The target was the plasmid stabilization system protein ParE from Rhizobiaceae, possibly a single domain of it: MEVVYLPQAVADLRWMRRYYVSIFPQGAKRAREQVVATERLLSGNPHVGEMLGIADVREFPIRRTPFTFIYRIRSERVEILRVWDQRGDPGRFSV

The starting binder was a nanobody, numbered here sequentially along its chain: DVQLVESGGGLVQPGGSLRLSCAASESFFNGHYMAWYRQGPGEQRELVAVILSPTLNLYADSVKGRFTISRDNAKNMVYLLMSNLRPEDTAVYYCNRGPNGPWGQGTQVTVSS

The site spanned target strands (E59, I70, R72, L81, R82, W84, D85), helical residues (Q8, D12, W15) and loops (L6, L52 to A55, V57, Q86 to G88). At the start, the binder's CDR1 residues H32 and Y33 rested against target W84. In CDR2, binder L52 and L56 met target L81, S53 met target Q8, and V50 met target I54. Framework L47 lay against target L52 and I54.

All structures and binding outcomes here were predictions, untested by experiment. Each step made one or more swaps in the binder and was compared with the parent, the best design up to that point.

The first step paired N30->R with L52->I. N30 had grazed the target's tail, F93 to V95, while binder L52 touched target L81 and made a backbone hydrogen bond to target R82. Predicted binding was essentially unchanged, so the parent stayed. I52 kept both interactions and also leaned on R82, whereas R30 found no stable partner. Another aliphatic side chain was evidently acceptable at 52.

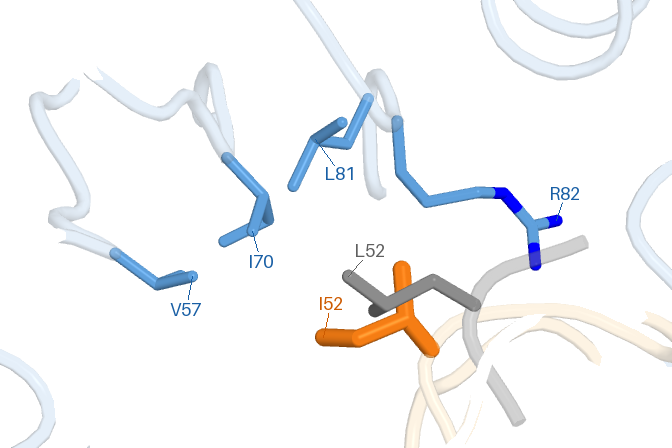
L52->I near target I70, L81 and R82, with the old side chain gray, the new one orange and target residues blue. Each close-up shows one of several predicted models, with close polar atoms joined by dashes; the text follows the consensus of the predictions, so the two can differ.

Next came V50->I, L52->R and L56->N, at residues that had covered target I54 and L81. The variant underperformed in silico and could not be placed reliably on the target. A charge and an amide probably suited the greasy surface around L81 poorly, though no swap was tested alone.

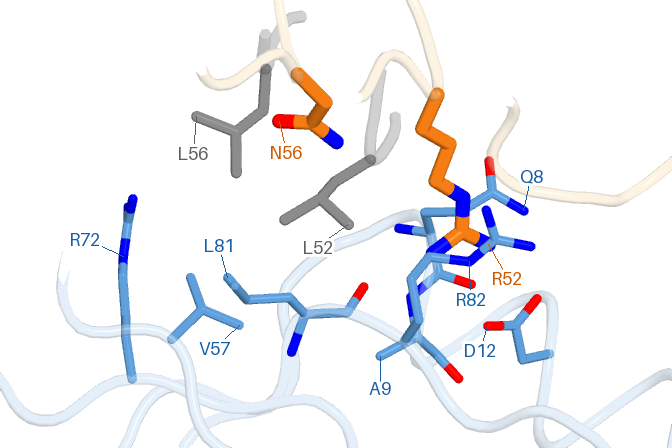
L52->R and L56->N, overlaid on the parent's pose, near target V57, R72, L81 and R82.

Y59->H changed a CDR2 residue that only brushed target I54. Predicted affinity held level. The binder shifted, but histidine brushed I54 just as tyrosine had, suggesting that little depended on this ring.

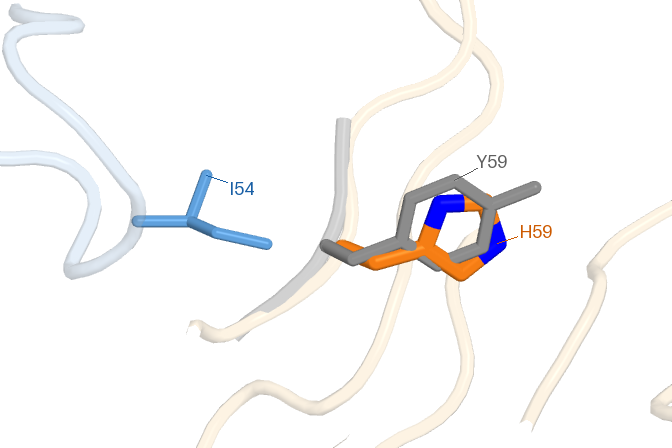
Y59->H beside target I54.

The following step combined V50->Y, S53->D and R97->I. V50 had touched target I54 and S53 target Q8, while R97 in CDR3 had no lasting contact. Predicted affinity fell, and the binding geometry became uncertain. Tyrosine may have crowded a space that fitted valine, but the other swaps could also have been responsible.

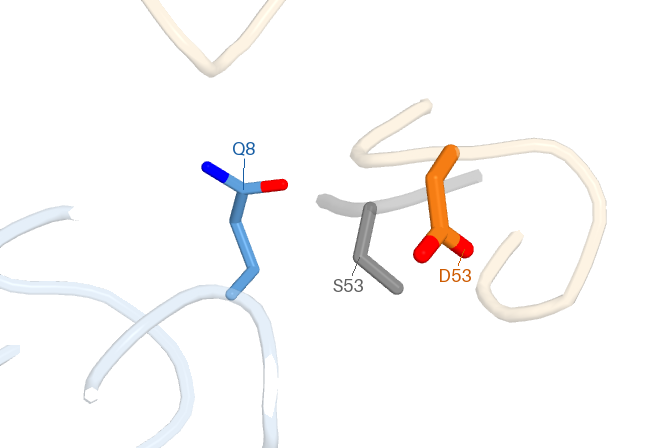
S53->D, overlaid on the parent's pose, beside target Q8.

N30->R was then joined with L56->I, altering the light contact with the target's tail and a contact with target L81. The variant did about as well as the parent in silico. R30 grazed target P90, I56 still met L81, and binder Y33 picked up target I70. The leucine isomer seemed to do much the same job.

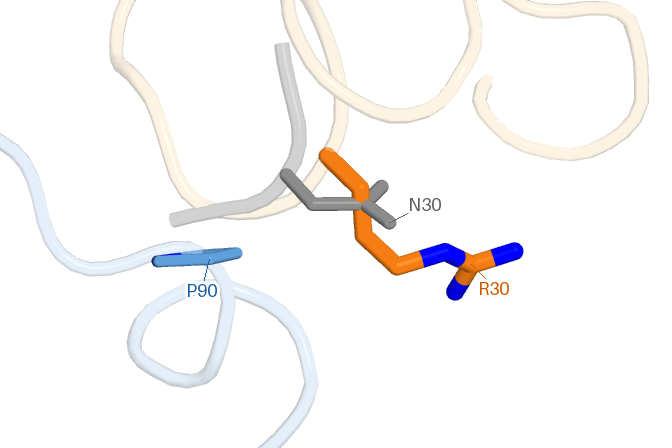
N30->R near target P90, with the old binder overlaid on the new pose.

N30->L, Y33->S and S53->T replaced residues lying by the target's tail, W84 and Q8, respectively. This design was predicted to bind more weakly, with no dependable placement. Removing the ring that lay against W84 was a plausible cause, since serine offers very little surface to a tryptophan.

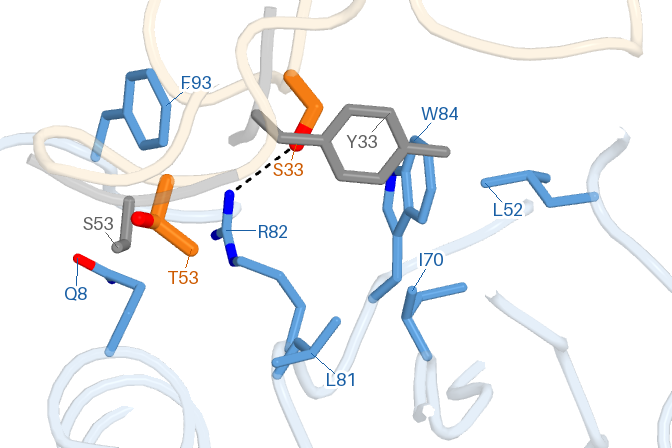
Y33->S and S53->T near target Q8, I70 and W84.

Another step took L56->I, at the contact with target L81, together with N100->T, where the CDR3 asparagine had skimmed target Q86. Predicted binding stayed where it was. I56 retained L81 and T100 had no persistent contact, so the faint touch on Q86 had apparently been worth little.

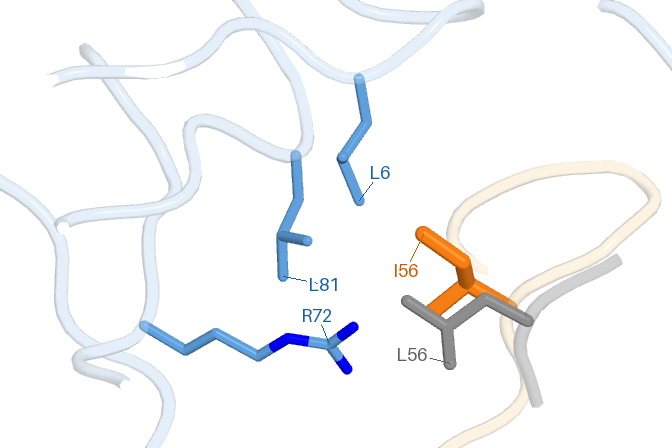
L56->I among target L6, R72 and L81.

Three CDR1 swaps followed: N30->Q, G31->I and Y33->D. N30 had been near the target's tail, G31 had lightly touched target R82 and F93, and Y33 had rested on target W84. Predicted binding was reduced, and no convincing complex emerged. Aspartate is costly to strip of water and a poor substitute for an aromatic face, which made position 33 a suspect again.

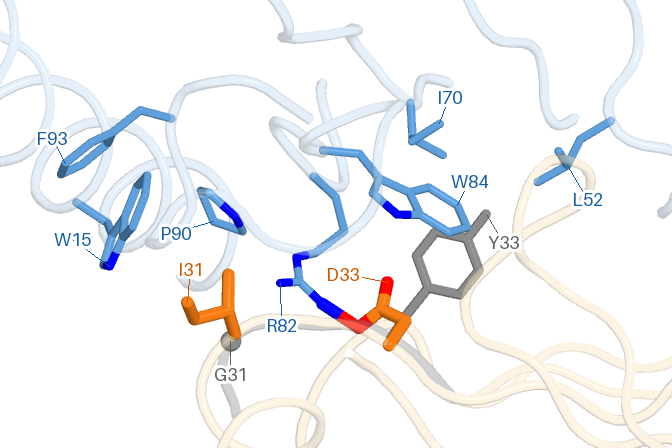
G31->I and Y33->D near target R82, W84 and F93.

N30->T and G31->V altered those same glancing contacts with the target's tail and R82. Predicted affinity hardly moved. The binder repositioned, with T30 making no regular contact and V31 just reaching target W84. Tolerance of a branched residue at 31 strengthened the suspicion that Y33->D had caused the previous loss.

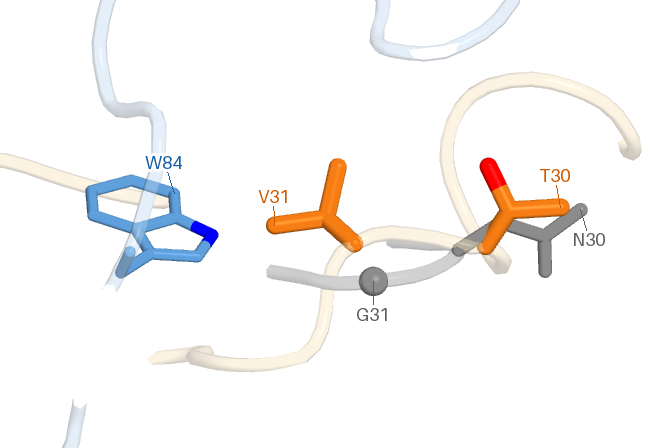
G31->V and N30->T near target W84, with the old binder overlaid on the new pose.

H32->I exchanged a histidine that lay against target W84. The result was a tie in silico. The binder shifted, yet isoleucine still met W84, implying that this contact did not require a ring.

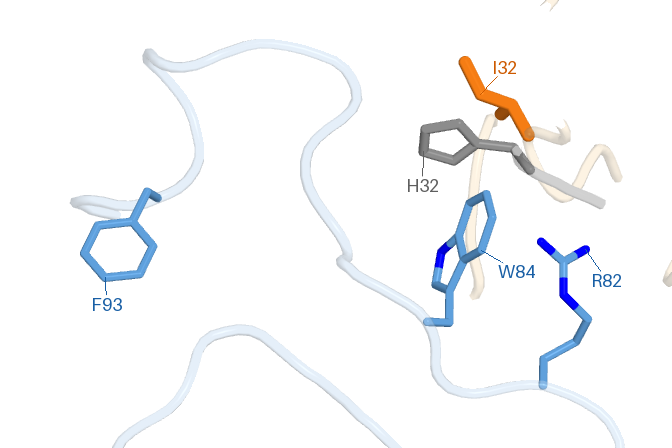
H32->I near target R82, W84 and F93.

L52->M came with L58->V. Binder L52 had engaged target L81 and R82, and L58 had skimmed target I54, A55 and V57. Predicted affinity dropped, and the placement was unreliable. Both swaps preserved hydrophobic character, so shape or reach may have mattered, but this step could not show at which position.

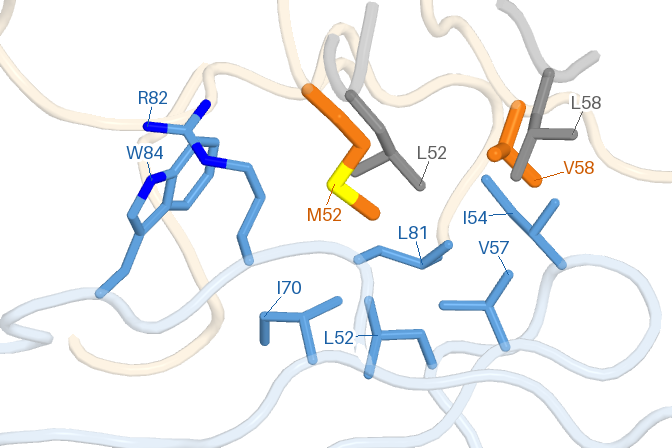
L52->M and L58->V near target I54, V57, I70 and L81.

Y33->N, L58->D and Y59->W changed a contact with target W84 and the light contacts around target I54. The variant was predicted to bind far more weakly and had no trustworthy orientation. Polar groups now replaced hydrophobic surface on two parts of the interface, which probably hurt, although the bulky W59 could not be cleared.

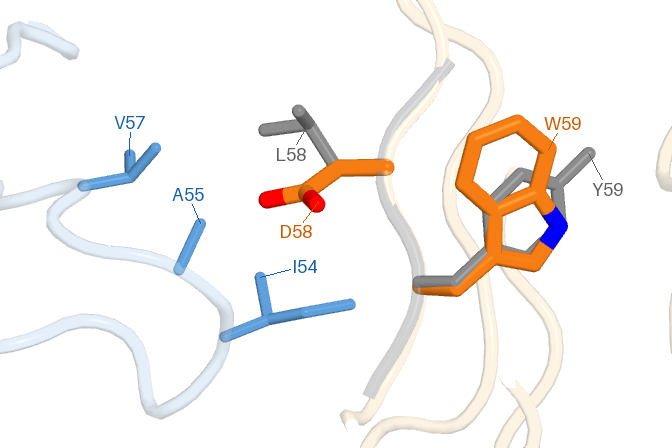
L58->D and Y59->W, overlaid on the parent's pose, near target I54, A55 and V57.

L52->D and L56->A replaced the leucines that flanked target L81. Predicted binding was sharply reduced, leaving no credible docking arrangement. Target R82 was close by, but any attraction to aspartate apparently failed to repay the loss of nonpolar cover over L81.

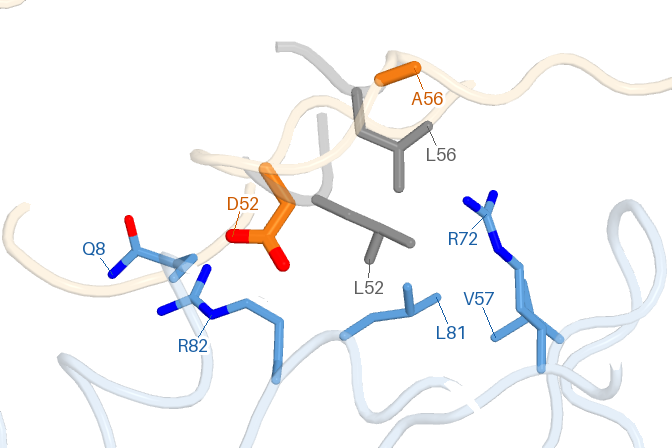
L52->D and L56->A, overlaid on the parent's pose, near target V57, L81 and R82.

Y33->W changed the ring resting on target W84. This design outperformed the parent in silico and took its place. W33 kept W84 and reached target L52 as well, while binder L52 gained contact with target R82 and binder P54 with target Q8. The larger indole probably bridged hydrophobic surfaces that tyrosine could not span, which fitted the losses whenever a small polar residue occupied 33.

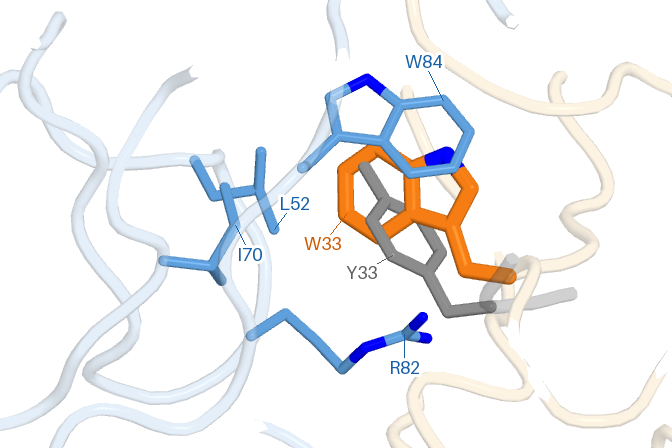
Y33->W among target L52, I70, R82 and W84.

On that parent, H32->Y was paired with W33->N. H32 now only grazed target R82 and W84, while W33 lay against target L52 and W84. Predicted affinity fell steeply, and the binder could not be positioned with confidence. Losing the indole was the likeliest explanation, though Y32 was never tested separately.

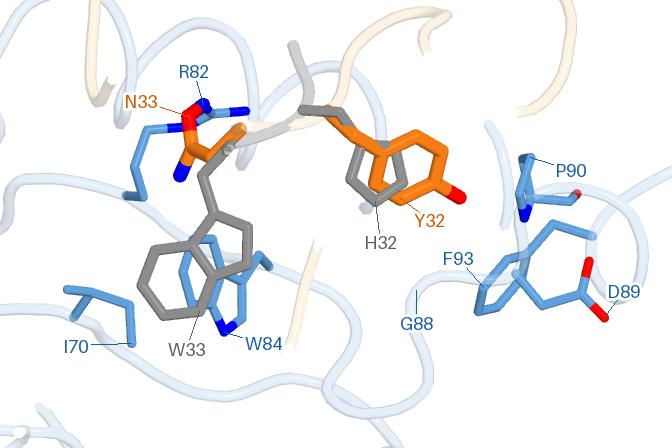
H32->Y and W33->N near target I70, R82 and W84.

L58->K replaced a leucine that, in this parent, sat against target I54 and A55. The variant underperformed by a wide margin in silico, with no well-defined complex. Here a lone swap showed that 58 mattered, probably because a charged tip suited this nonpolar loop badly. Together with the earlier valine and aspartate variants, it suggested a need for both leucine's reach and its hydrophobicity.

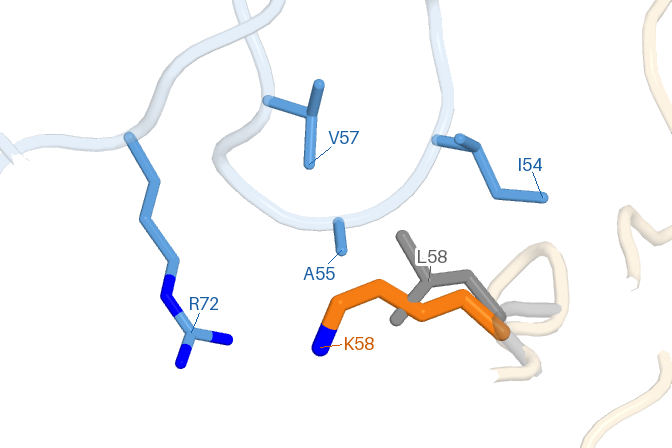
L58->K, overlaid on the parent's pose, near target I54, A55, V57 and R72.

L52->M returned, this time with P99->R. Binder L52 had touched target I70, L81 and R82, with its backbone bond to R82, and P99 in CDR3 had grazed target W84. The design was predicted to bind more tightly and became the parent. M52 preserved the leucine's interactions, although binder L58 lost target A55. R99 lay against target L52 and formed a salt bridge with target E59. That charge pair was an appealing explanation, but neither swap was isolated. Methionine's acceptance here also pointed to L58->V as the earlier problem, albeit in a different parent.

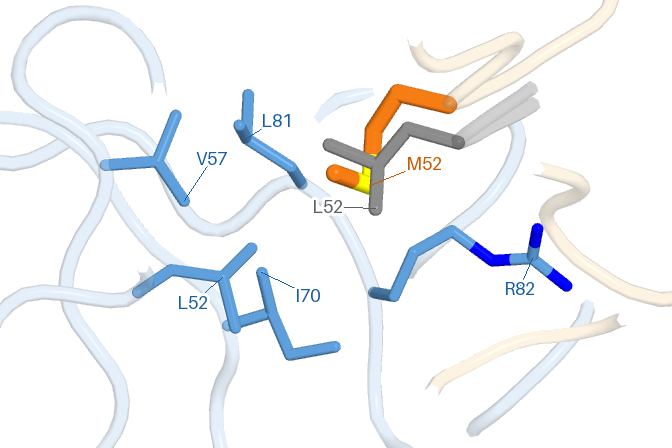
L52->M among target V57, I70, L81 and R82.

T55->E and R97->K altered a residue with no consistent target contact and one that skimmed target G88. Predicted binding was unchanged, and neither swap was kept. E55 found no partner and K97 only brushed target W84 and D89, so both seemed peripheral.

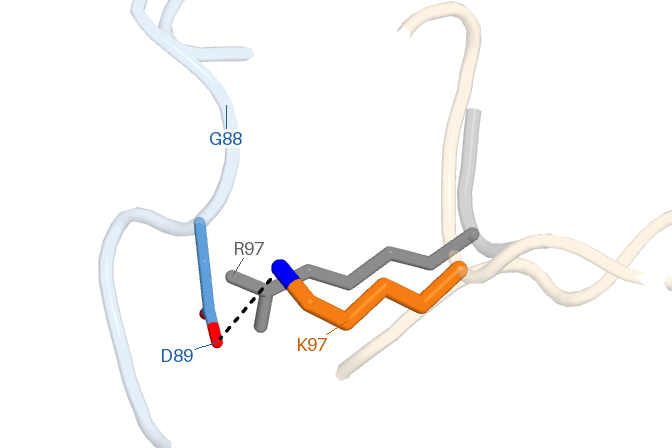
R97->K near target G88 and D89.

G31->K, L56->I and N100->L were made together. In the parent, the backbone of G31 hydrogen-bonded to target R82, L56 touched target L81, and N100 hydrogen-bonded to the backbone of target Q86. Predicted affinity rose greatly, and all three swaps were carried forward. L100 settled against target W84, Q86 and R87. K31 only grazed target W15, R82 and W84, and I56 lightly touched target L6, R72 and L81. Binder N30 now made a backbone bond to R82, H32 hydrogen-bonded to W84, and R99 lay against W84 too. Fuller enclosure of that tryptophan probably helped. L56->I had appeared only in neutral variants before, but the credit could not be divided.

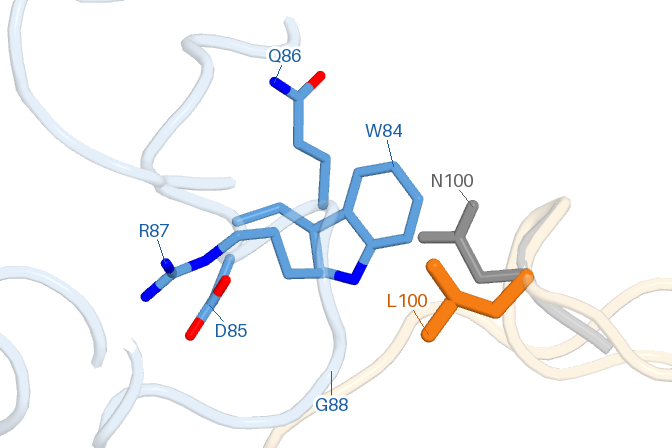
N100->L beside target W84, Q86 and R87.

That design was the best overall, carrying G31->K, Y33->W, L52->M, L56->I, P99->R and N100->L. It was predicted to bind far more tightly than the starting nanobody, through a confidently modelled interface: DVQLVESGGGLVQPGGSLRLSCAASESFFNKHWMAWYRQGPGEQRELVAVIMSPTINLYADSVKGRFTISRDNAKNMVYLLMSNLRPEDTAVYYCNRGRLGPWGQGTQVTVSS

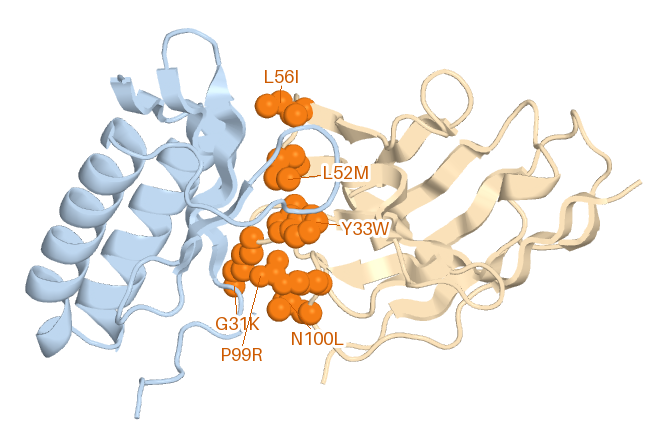
The final complex, with the target pale blue, the binder pale orange and side chains differing from the start as orange spheres.

For this target, the predictions favored surrounding W84 and covering the neighboring hydrophobic surface. Tryptophan at binder position 33, spanning target L52, I70 and W84, had the clearest support. Position 52 suited a medium-sized nonpolar residue (leucine, isoleucine or methionine) over target L81, with its backbone bonded to target R82. Leucine at 58 covered target I54 alongside binder L47 and V50, position 56 accepted leucine or isoleucine, and S53 met target Q8. In CDR3, the favored combinations placed arginine at 99 opposite target E59 and leucine at 100 against target W84, Q86 and R87. Binder N30 and H32 added backbone bonds to target R82, though their side chains had seemed replaceable earlier.

The predictions argued against small polar residues at 33, charges at 52 or 58, and shortening the leucine at 58. Of those warnings, only lysine at 58 rested on a single swap, and the rest were inferred from combinations.